# Editing a minibinder against a DUF5655 domain-containing protein

The target was a DUF5655 domain-containing protein from Bacteroidota.

Target sequence: MDKRTDEIIIRFENSWNNTEAFYRNLLEKHTGFNFVAPILEFIQELKNSGESKNFRLGTSMHTLIISRSVEHGLREDQKEIRIEKVNNLPDGFEYEVIMRQGKNVFRVYRVHNLNDEKVLNLLATLKETLID

Starting binder: SAAAEGERLERSIYRFFSRFPYDAFPQVELSDAEMARLRRWIAEFDRIKGGLGPKQLSILEFYIEAVKSLLRHAEANARARQ

Modelled complex:
């Protein structure tokens, strides 16, 4: 296994550890954010299924960001998935799941929970994009 | 009201930070105007926080922690350029 592949895996694994710690800290210190607990569970389930080698995680405020970026999450030239818990969605929907690149929005889904097949399909789509 | 001002502050911070994931803060360079805006948000929170309900206060405390963190990075980067 070459140095580039090892470096990418290390950076991705670090991003997952940091993002897990971020949500744990948010839940511990900021009780107004108790509603993000299912996002932490989702991250942990994906990590257990091996996805920590395929994606970089990050956050913007309490929004989860999933990308293919090696260096950092500030990439307007790449597609990313954003997952946010949104109050006041109709029909019992609790999350907005968005695929975008910079200001260009490609898909917006509203889901009851993060195990929805639309979320899994977006992850599969993102996985087809270049790790860079 | 304090609650309404808190909601506007929350939205303004959220919109501004939508492009700045936490792991990118060390690389962000802000203009003097942007840094002044961050300082105004901190001051606005300090002014209204006594009138906020517990949930709104908790959310804004976290958001203001992020504002302060970004401001520290931006100020350090500005000093390094001088």
């Amino acid at each position: 296994m070459d140095k580039r592949t090892d470096e990418i895996i290390i950076r991705f694994e670090n991003s997952w550890n940091n993002t897990e710690a971020f949500y744990r800290n948010l839940l511990e210190k900021h009780t107004g954010f108790n509603f993000v607990a299912p996002i932490l569970e989702f991250i942990q389930e994906l990590k257990n299924s091996g996805e920590s080698k395929n994606f970089r995680l990050g956050t913007s405020m309490h929004t989860l960001i999933i990308s293919r970026s090696v260096e950092h999450g500030l990439r307007e030239d790449q597609k990313e998935i954003r997952i946010e818990k949104v109050n006041n969605l109709p029909d019992g929907f609790e999350y907005e799941v968005i695929m975008r690149q910079g200001k260009n929005v490609f898909r917006v889904y509203r889901v009851h929970n993060l195990n929805d097949e639309k979320v899994l399909n977006l992850l599969a789509t993102l996985k087809e994009t270049l790790i860079d | 009201s304090a609650a309404a001002e808190g909601e506007r502050l929350e939205r303004s911070i959220y919109r501004f930070f939508s492009r700045f994931p936490y792991d990118a803060f060390p690389q962000v360079e802000l203009s003097d105007a942007e840094m002044a805006r961050l300082r105004r948000w901190i001051a606005e929170f300090d002014r209204i926080k006594g009138g906020l309900g517990p949930k709104q206060l908790s959310i804004l405390e976290f958001y203001i922690e992020a504002v302060k963190s970004l401001l520290r990075h931006a100020e350090a980067n500005a000093r390094a350029r001088q």

Every structure and outcome described here was computed, and none was measured.

1. If I had to sum up the predicted effect of I59M in a word, it'd be neutral. In helix 4 of the binder, I59 rested against the target's loop residues G32 and F33, and methionine did the same. Either hydrophobic side chain seemed to suit this patch, and I59 stayed.

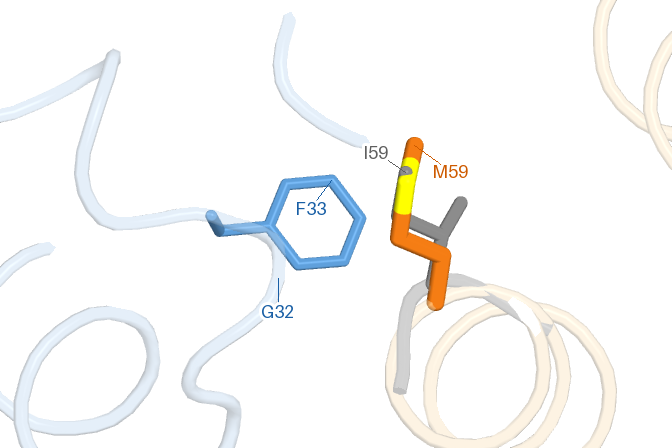
I59M beside target G32 and F33, with the old side chain in gray, the new one in orange and the target's residues in blue. Only one of the repeated predictions is pictured each time, with dashes for its possible hydrogen bonds; some don't hold up in repeat predictions, and the text doesn't count them.

2. With A24R+E65I, the binder's predicted affinity stayed about where it was. In helix 2, alanine had packed against target L74, whereas arginine lay against target H72, trading one loop contact for another. Position 65, in helix 4, only grazed target H30 with either side chain. Neither edit was kept.

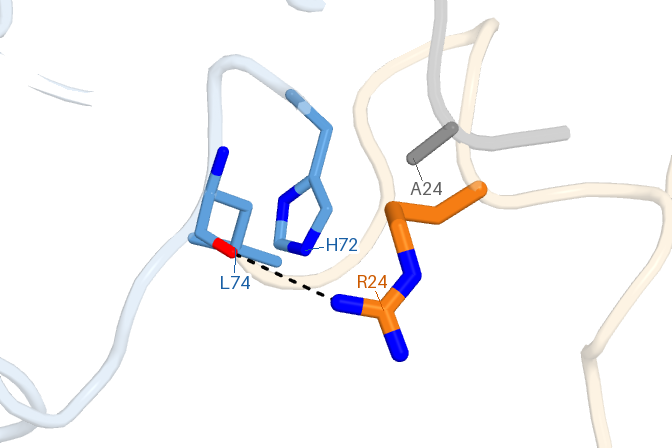
A24R with the target's H72 and L74.

3. Relative to the best design so far, S18H+Y63I gave a roughly equivalent binder in the prediction. Position 18, in helix 1, hydrogen-bonded to target R82 through the backbone, and that bond survived the swap. In helix 4, isoleucine kept the tyrosine's packing against target M61 but lost its contact with target F33 and its hydrogen bond to target H62. Binder Q27 also picked up a contact with target H72. The pair was set aside.

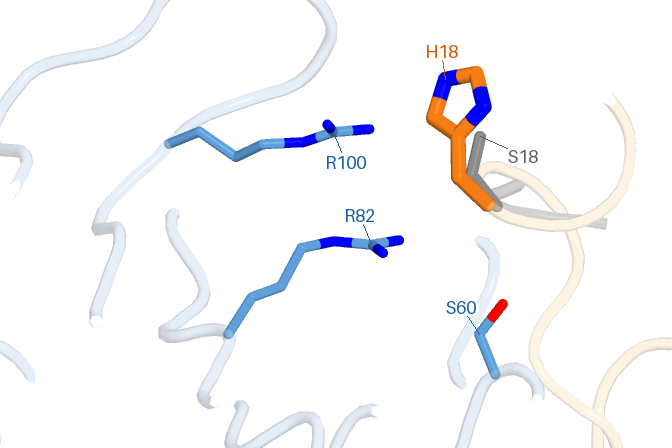
S18H with the target's S60, R82 and R100.

4. In a word, the prediction for F62I was worse. The phenylalanine, in helix 4, had nestled among the target's F22, L26, H30, F33 and M61. The variant could not be placed on the target with confidence, so its contacts are unknown. A smaller, branched side chain may have filled that broad, largely hydrophobic site poorly, and the phenylalanine stayed.

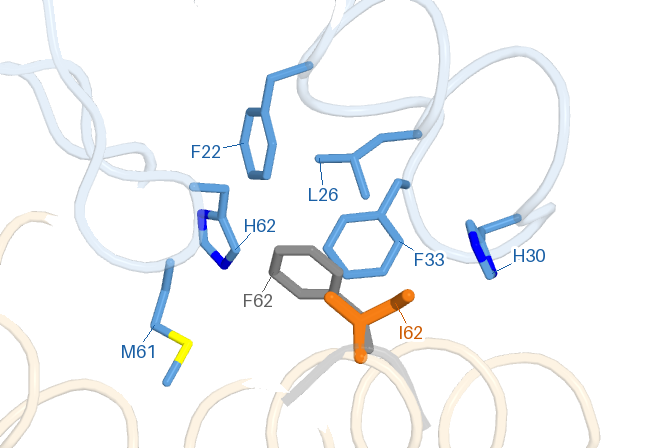
F62I among the target's F22, L26, H30, F33 and M61.

5. With I13M+D23W, predicted affinity fell. I13, in helix 1, had only brushed target M61, but D23, in helix 2, had formed a salt bridge with target R56 and a hydrogen bond to the backbone of target G73. No reliable arrangement emerged for the new complex. Replacing the acid with a bulky ring was the likelier cause, although the pairing left that unproven. Both edits were dropped.

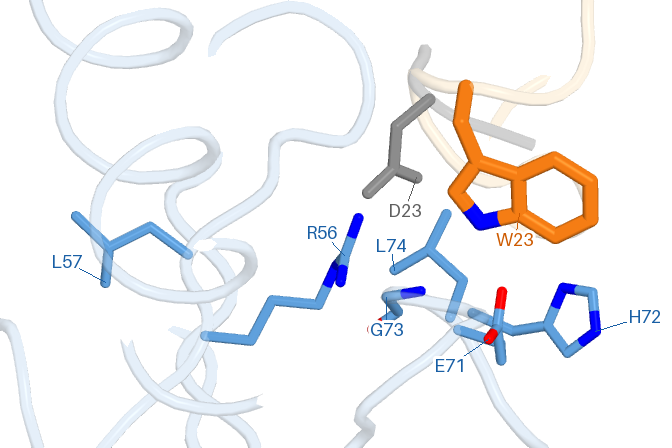
D23W with the target's R56, H72, G73 and L74.

6. D23E was predicted to bind about as well as the best design so far. Glutamate preserved both the salt bridge to target R56 and the bond to the backbone of target G73, and it added packing against target H72. The site apparently had room for an acid of either length. With nothing clearly gained, D23 remained.

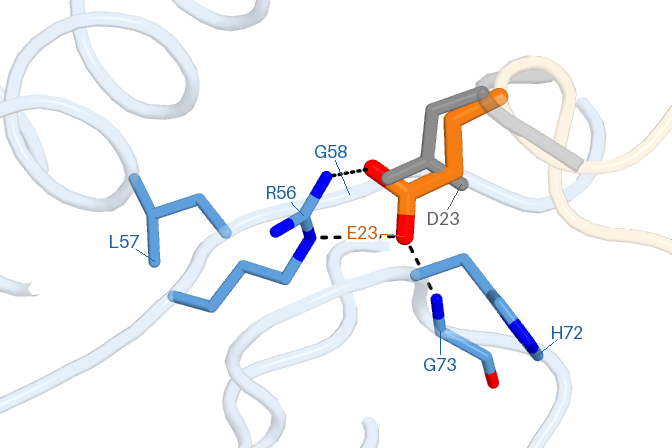
D23E with the target's R56, H72 and G73.

7. My one-word summary of the prediction for F17W would be neutral. At this helix 1 position, both aromatic residues lay against target M61 and made a backbone hydrogen bond to target S60. Binder P21 gained a contact with target I65, but neither that nor the larger ring brought a clear benefit, so F17 stayed.

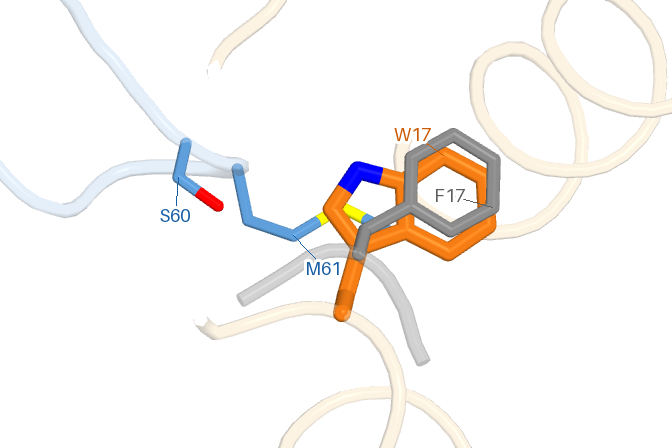
F17W beside the target's S60 and M61.

8. With E65Q, the computed affinity hardly moved. Glutamine, like the glutamate before it, only skimmed target H30 from helix 4, which suggested that the charge mattered little in this design. The contact between binder P21 and target I65 appeared here too. The edit was not carried forward.

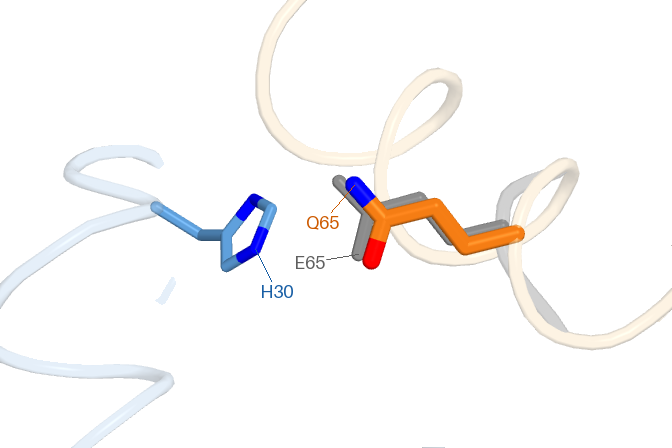
E65Q with the target's H30.

9. Set against the best design so far, E61Q made an essentially equivalent binder in the model. This helix 4 glutamate had only a glancing contact with target H30, and glutamine had no consistent partner on the target, so there was probably little to lose. Binder P21 again reached target I65, and the starting design remained in place.

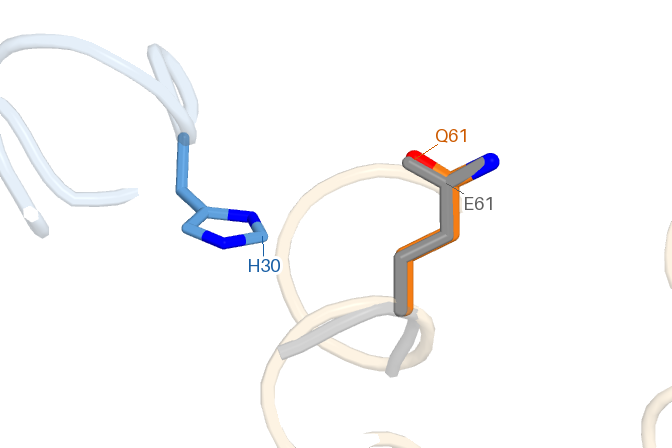
E61Q with the target's H30.

10. For R19F+F62N, the predicted verdict was neutral. In helix 4, asparagine kept the contacts with target H30 and F33 but gave up those with target F22, L26 and M61. In helix 1, where arginine had scarcely reached target L74, the new phenylalanine packed against target R100 and K103. That gain may have offset a loss at position 62, but neither edit was tried alone. Neither was kept.

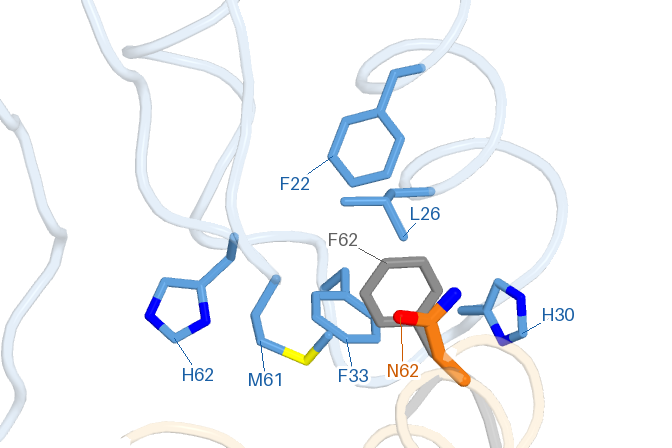
F62N among the target's F22, L26, H30, F33 and M61.

11. With S58Q+I59S, expected affinity fell sharply. These helix 4 neighbors had held the same target loop, with S58 hydrogen-bonding to the backbone of target T31 and G32, and I59 packing against target G32 and F33. The variant's position on the target was too uncertain to interpret. Lengthening the serine could have spoiled the bonds, and losing the isoleucine could have exposed the hydrophobic patch, but the two effects could not be separated. The pair was discarded.

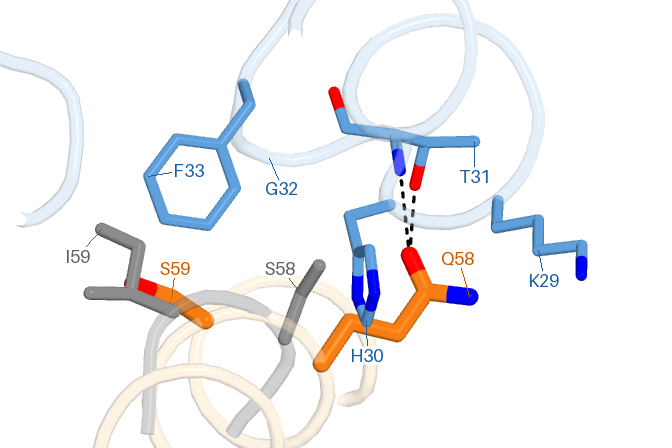
S58Q+I59S beside the target's H30, T31, G32 and F33.

12. Y14M left the binder on a par with the best design so far in predicted binding. From helix 1, tyrosine had packed against target M61, H62 and E84 and hydrogen-bonded to target T63 and E84. Methionine retained only the packing against target M61 and H62, which hinted that those hydrogen bonds added little. The edit was not adopted.

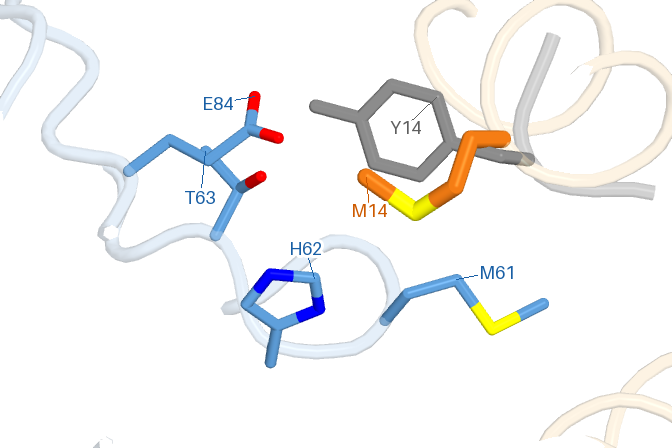
Y14M with the target's M61, H62, T63 and E84.

13. If I had to sum up the prediction for Y22R, it'd be far better. In helix 2, tyrosine had packed against the target's F22, T59 and M61. Arginine kept just the packing against target F22, along with the backbone-to-backbone hydrogen bond to target T59. Those contacts did not explain the gain, though a flexible, charged side chain may have suited the surroundings better than a rigid ring. This variant became the best design so far.

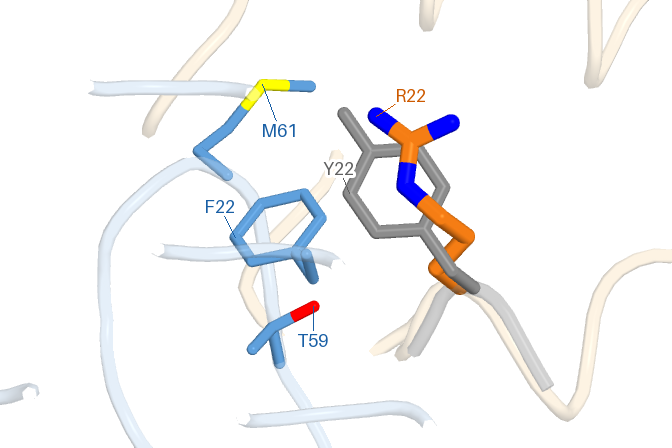
Y22R with the target's F22, T59 and M61.

14. With D23Q+E65T added to that design, modelled affinity dropped steeply. Glutamine at position 23 lay against target G58, without the salt bridge to target R56 or the bond to the backbone of target G73. Threonine at position 65 lost only a faint contact with target H30. Since other edits at 65 had been tolerated, I suspected the missing charge at 23, though this variant did not isolate it. Both edits were rejected.

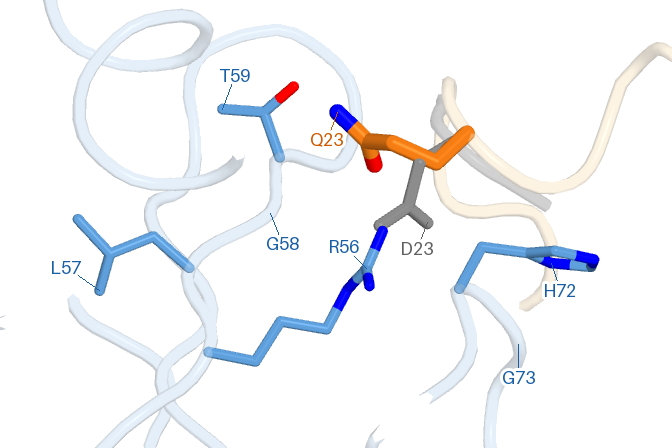
D23Q with the target's R56, G58 and G73.

15. Compared with the best design so far, Y14F+Y63F made a better predicted binder. Each edit removed a hydroxyl and kept the ring. In helix 1, F14 still packed against target M61 and H62 but no longer hydrogen-bonded to target T63 and E84. In helix 4, F63 stayed against target F33 and M61, and packing replaced its hydrogen bond to target H62. Burying a hydroxyl costs it its contact with water, and perhaps the bonds had not repaid that cost. The edits were carried forward together, with their separate effects unknown.

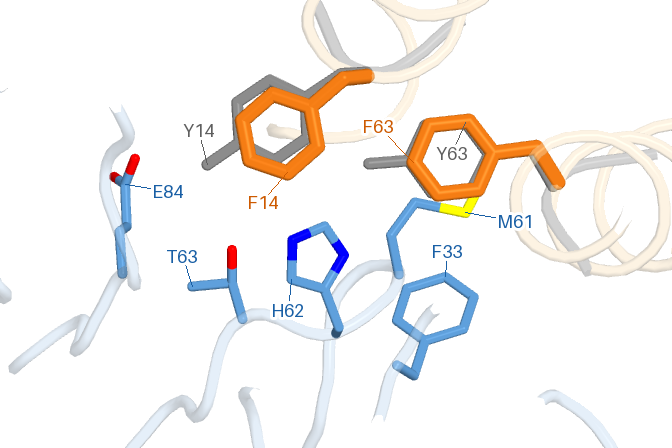
Y14F+Y63F with the target's F33, M61, H62, T63 and E84.

16. In a word, A66E came out better in the prediction. Alanine and glutamate both packed against target M61 from helix 4, and binder Q27, in helix 2, gained a contact with target H72. Glutamate's carbon stem may have covered more of the methionine while its charged tip stayed in water, but the contacts did not settle the reason. The edit joined the best design so far.

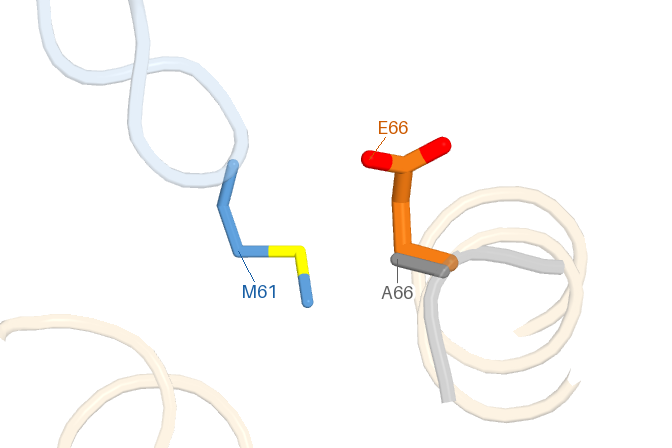
A66E beside the target's M61.

17. With F62E, the binder's computed affinity went down. Glutamate still touched target L26, H30 and F33 and added a hydrogen bond to that histidine, but it lost target F22 and M61. Binder S58 also lost its bonds to the backbone of target T31 and G32. Elsewhere, binder R22 gained hydrogen bonds to target T59 and the backbone of target M61, and binder D23 reached target H72, yet these did not make up the difference. A charge was probably a poor substitute for the ring in this hydrophobic site, and F62 stayed.

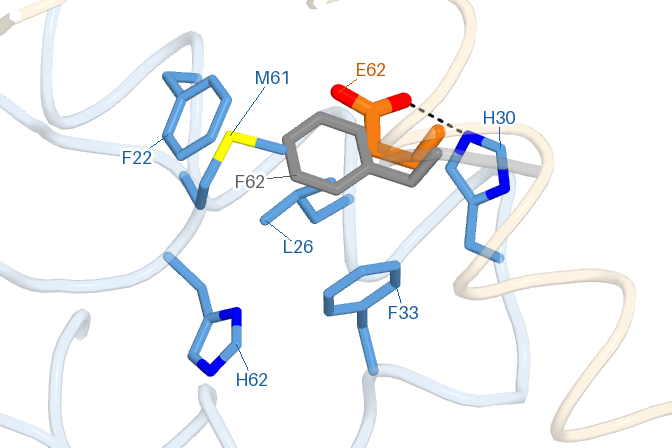
F62E among the target's F22, L26, H30, F33 and M61.

18. Next to the best design so far, R22M was a poorer predicted binder. Methionine made the same contacts as arginine, packing against target F22 and bonding backbone to backbone with target T59, so these offered no explanation. Arginine had now outperformed both an aromatic and a flexible uncharged residue, suggesting that its charged tip mattered. R22 was retained.

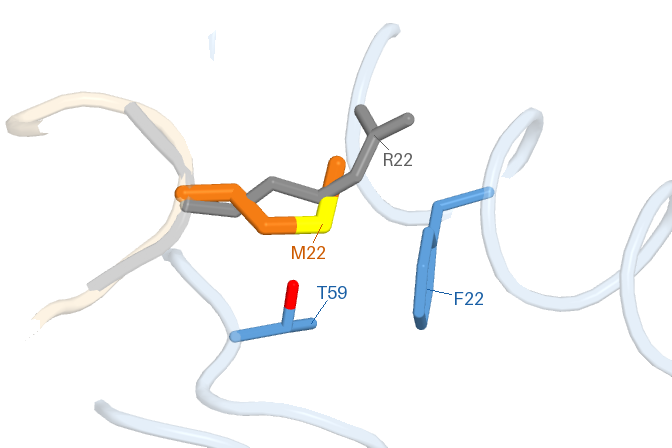
R22M with the target's F22 and T59.

19. The word for I13L's predicted effect was neutral. Both isomers made only fleeting contact with target M61 from helix 1, so their shapes probably mattered little to the interface. Binder Q27 lost its contact with target H72 at no evident cost, which argued against that contact being important. I13 stayed.

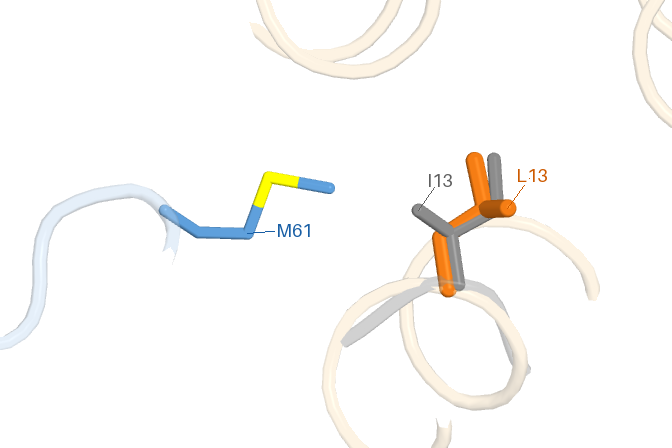
I13L with the target's M61.

The best design overall was variant 16, which carried Y14F+Y22R+Y63F+A66E. It was predicted to bind far better than the start, and its interface was modelled with confidence.

Final binder: SAAAEGERLERSIFRFFSRFPRDAFPQVELSDAEMARLRRWIAEFDRIKGGLGPKQLSILEFFIEEVKSLLRHAEANARARQ

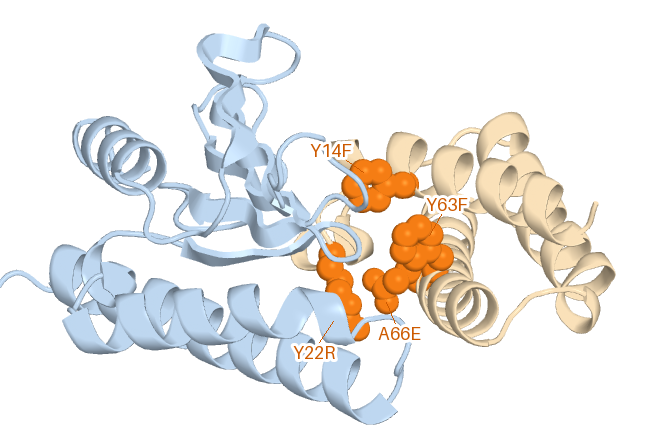
The final complex, with the target in pale blue, the binder in pale orange and the side chains that differ from the start as orange spheres.

So what did this target want from a binder? The predictions favored hydrophobic cover around the target's M61 and F33, supplied by binder F14, F17, I59, F62 and F63. Phenylalanine at both 14 and 63 beat the pair of tyrosines, while tryptophan at 17 and methionine at 59 were tolerated. Position 62 did best left as phenylalanine: isoleucine and glutamate each lowered predicted binding, and asparagine broke even in a variant that also carried R19F.

Among the polar residues, the predictions favored arginine at binder position 22, which gave the largest gain, glutamate at 66, and an acid of either length at 23 to meet target R56. They also favored keeping binder S58 and a hydrophobic residue at 59 against the target's T31 to F33 loop. Disrupting that pair or removing the acid at 23 looked best avoided, although both warnings came from double edits. The substitutions tried at the binder's peripheral positions 13, 61 and 65 offered no predicted gain.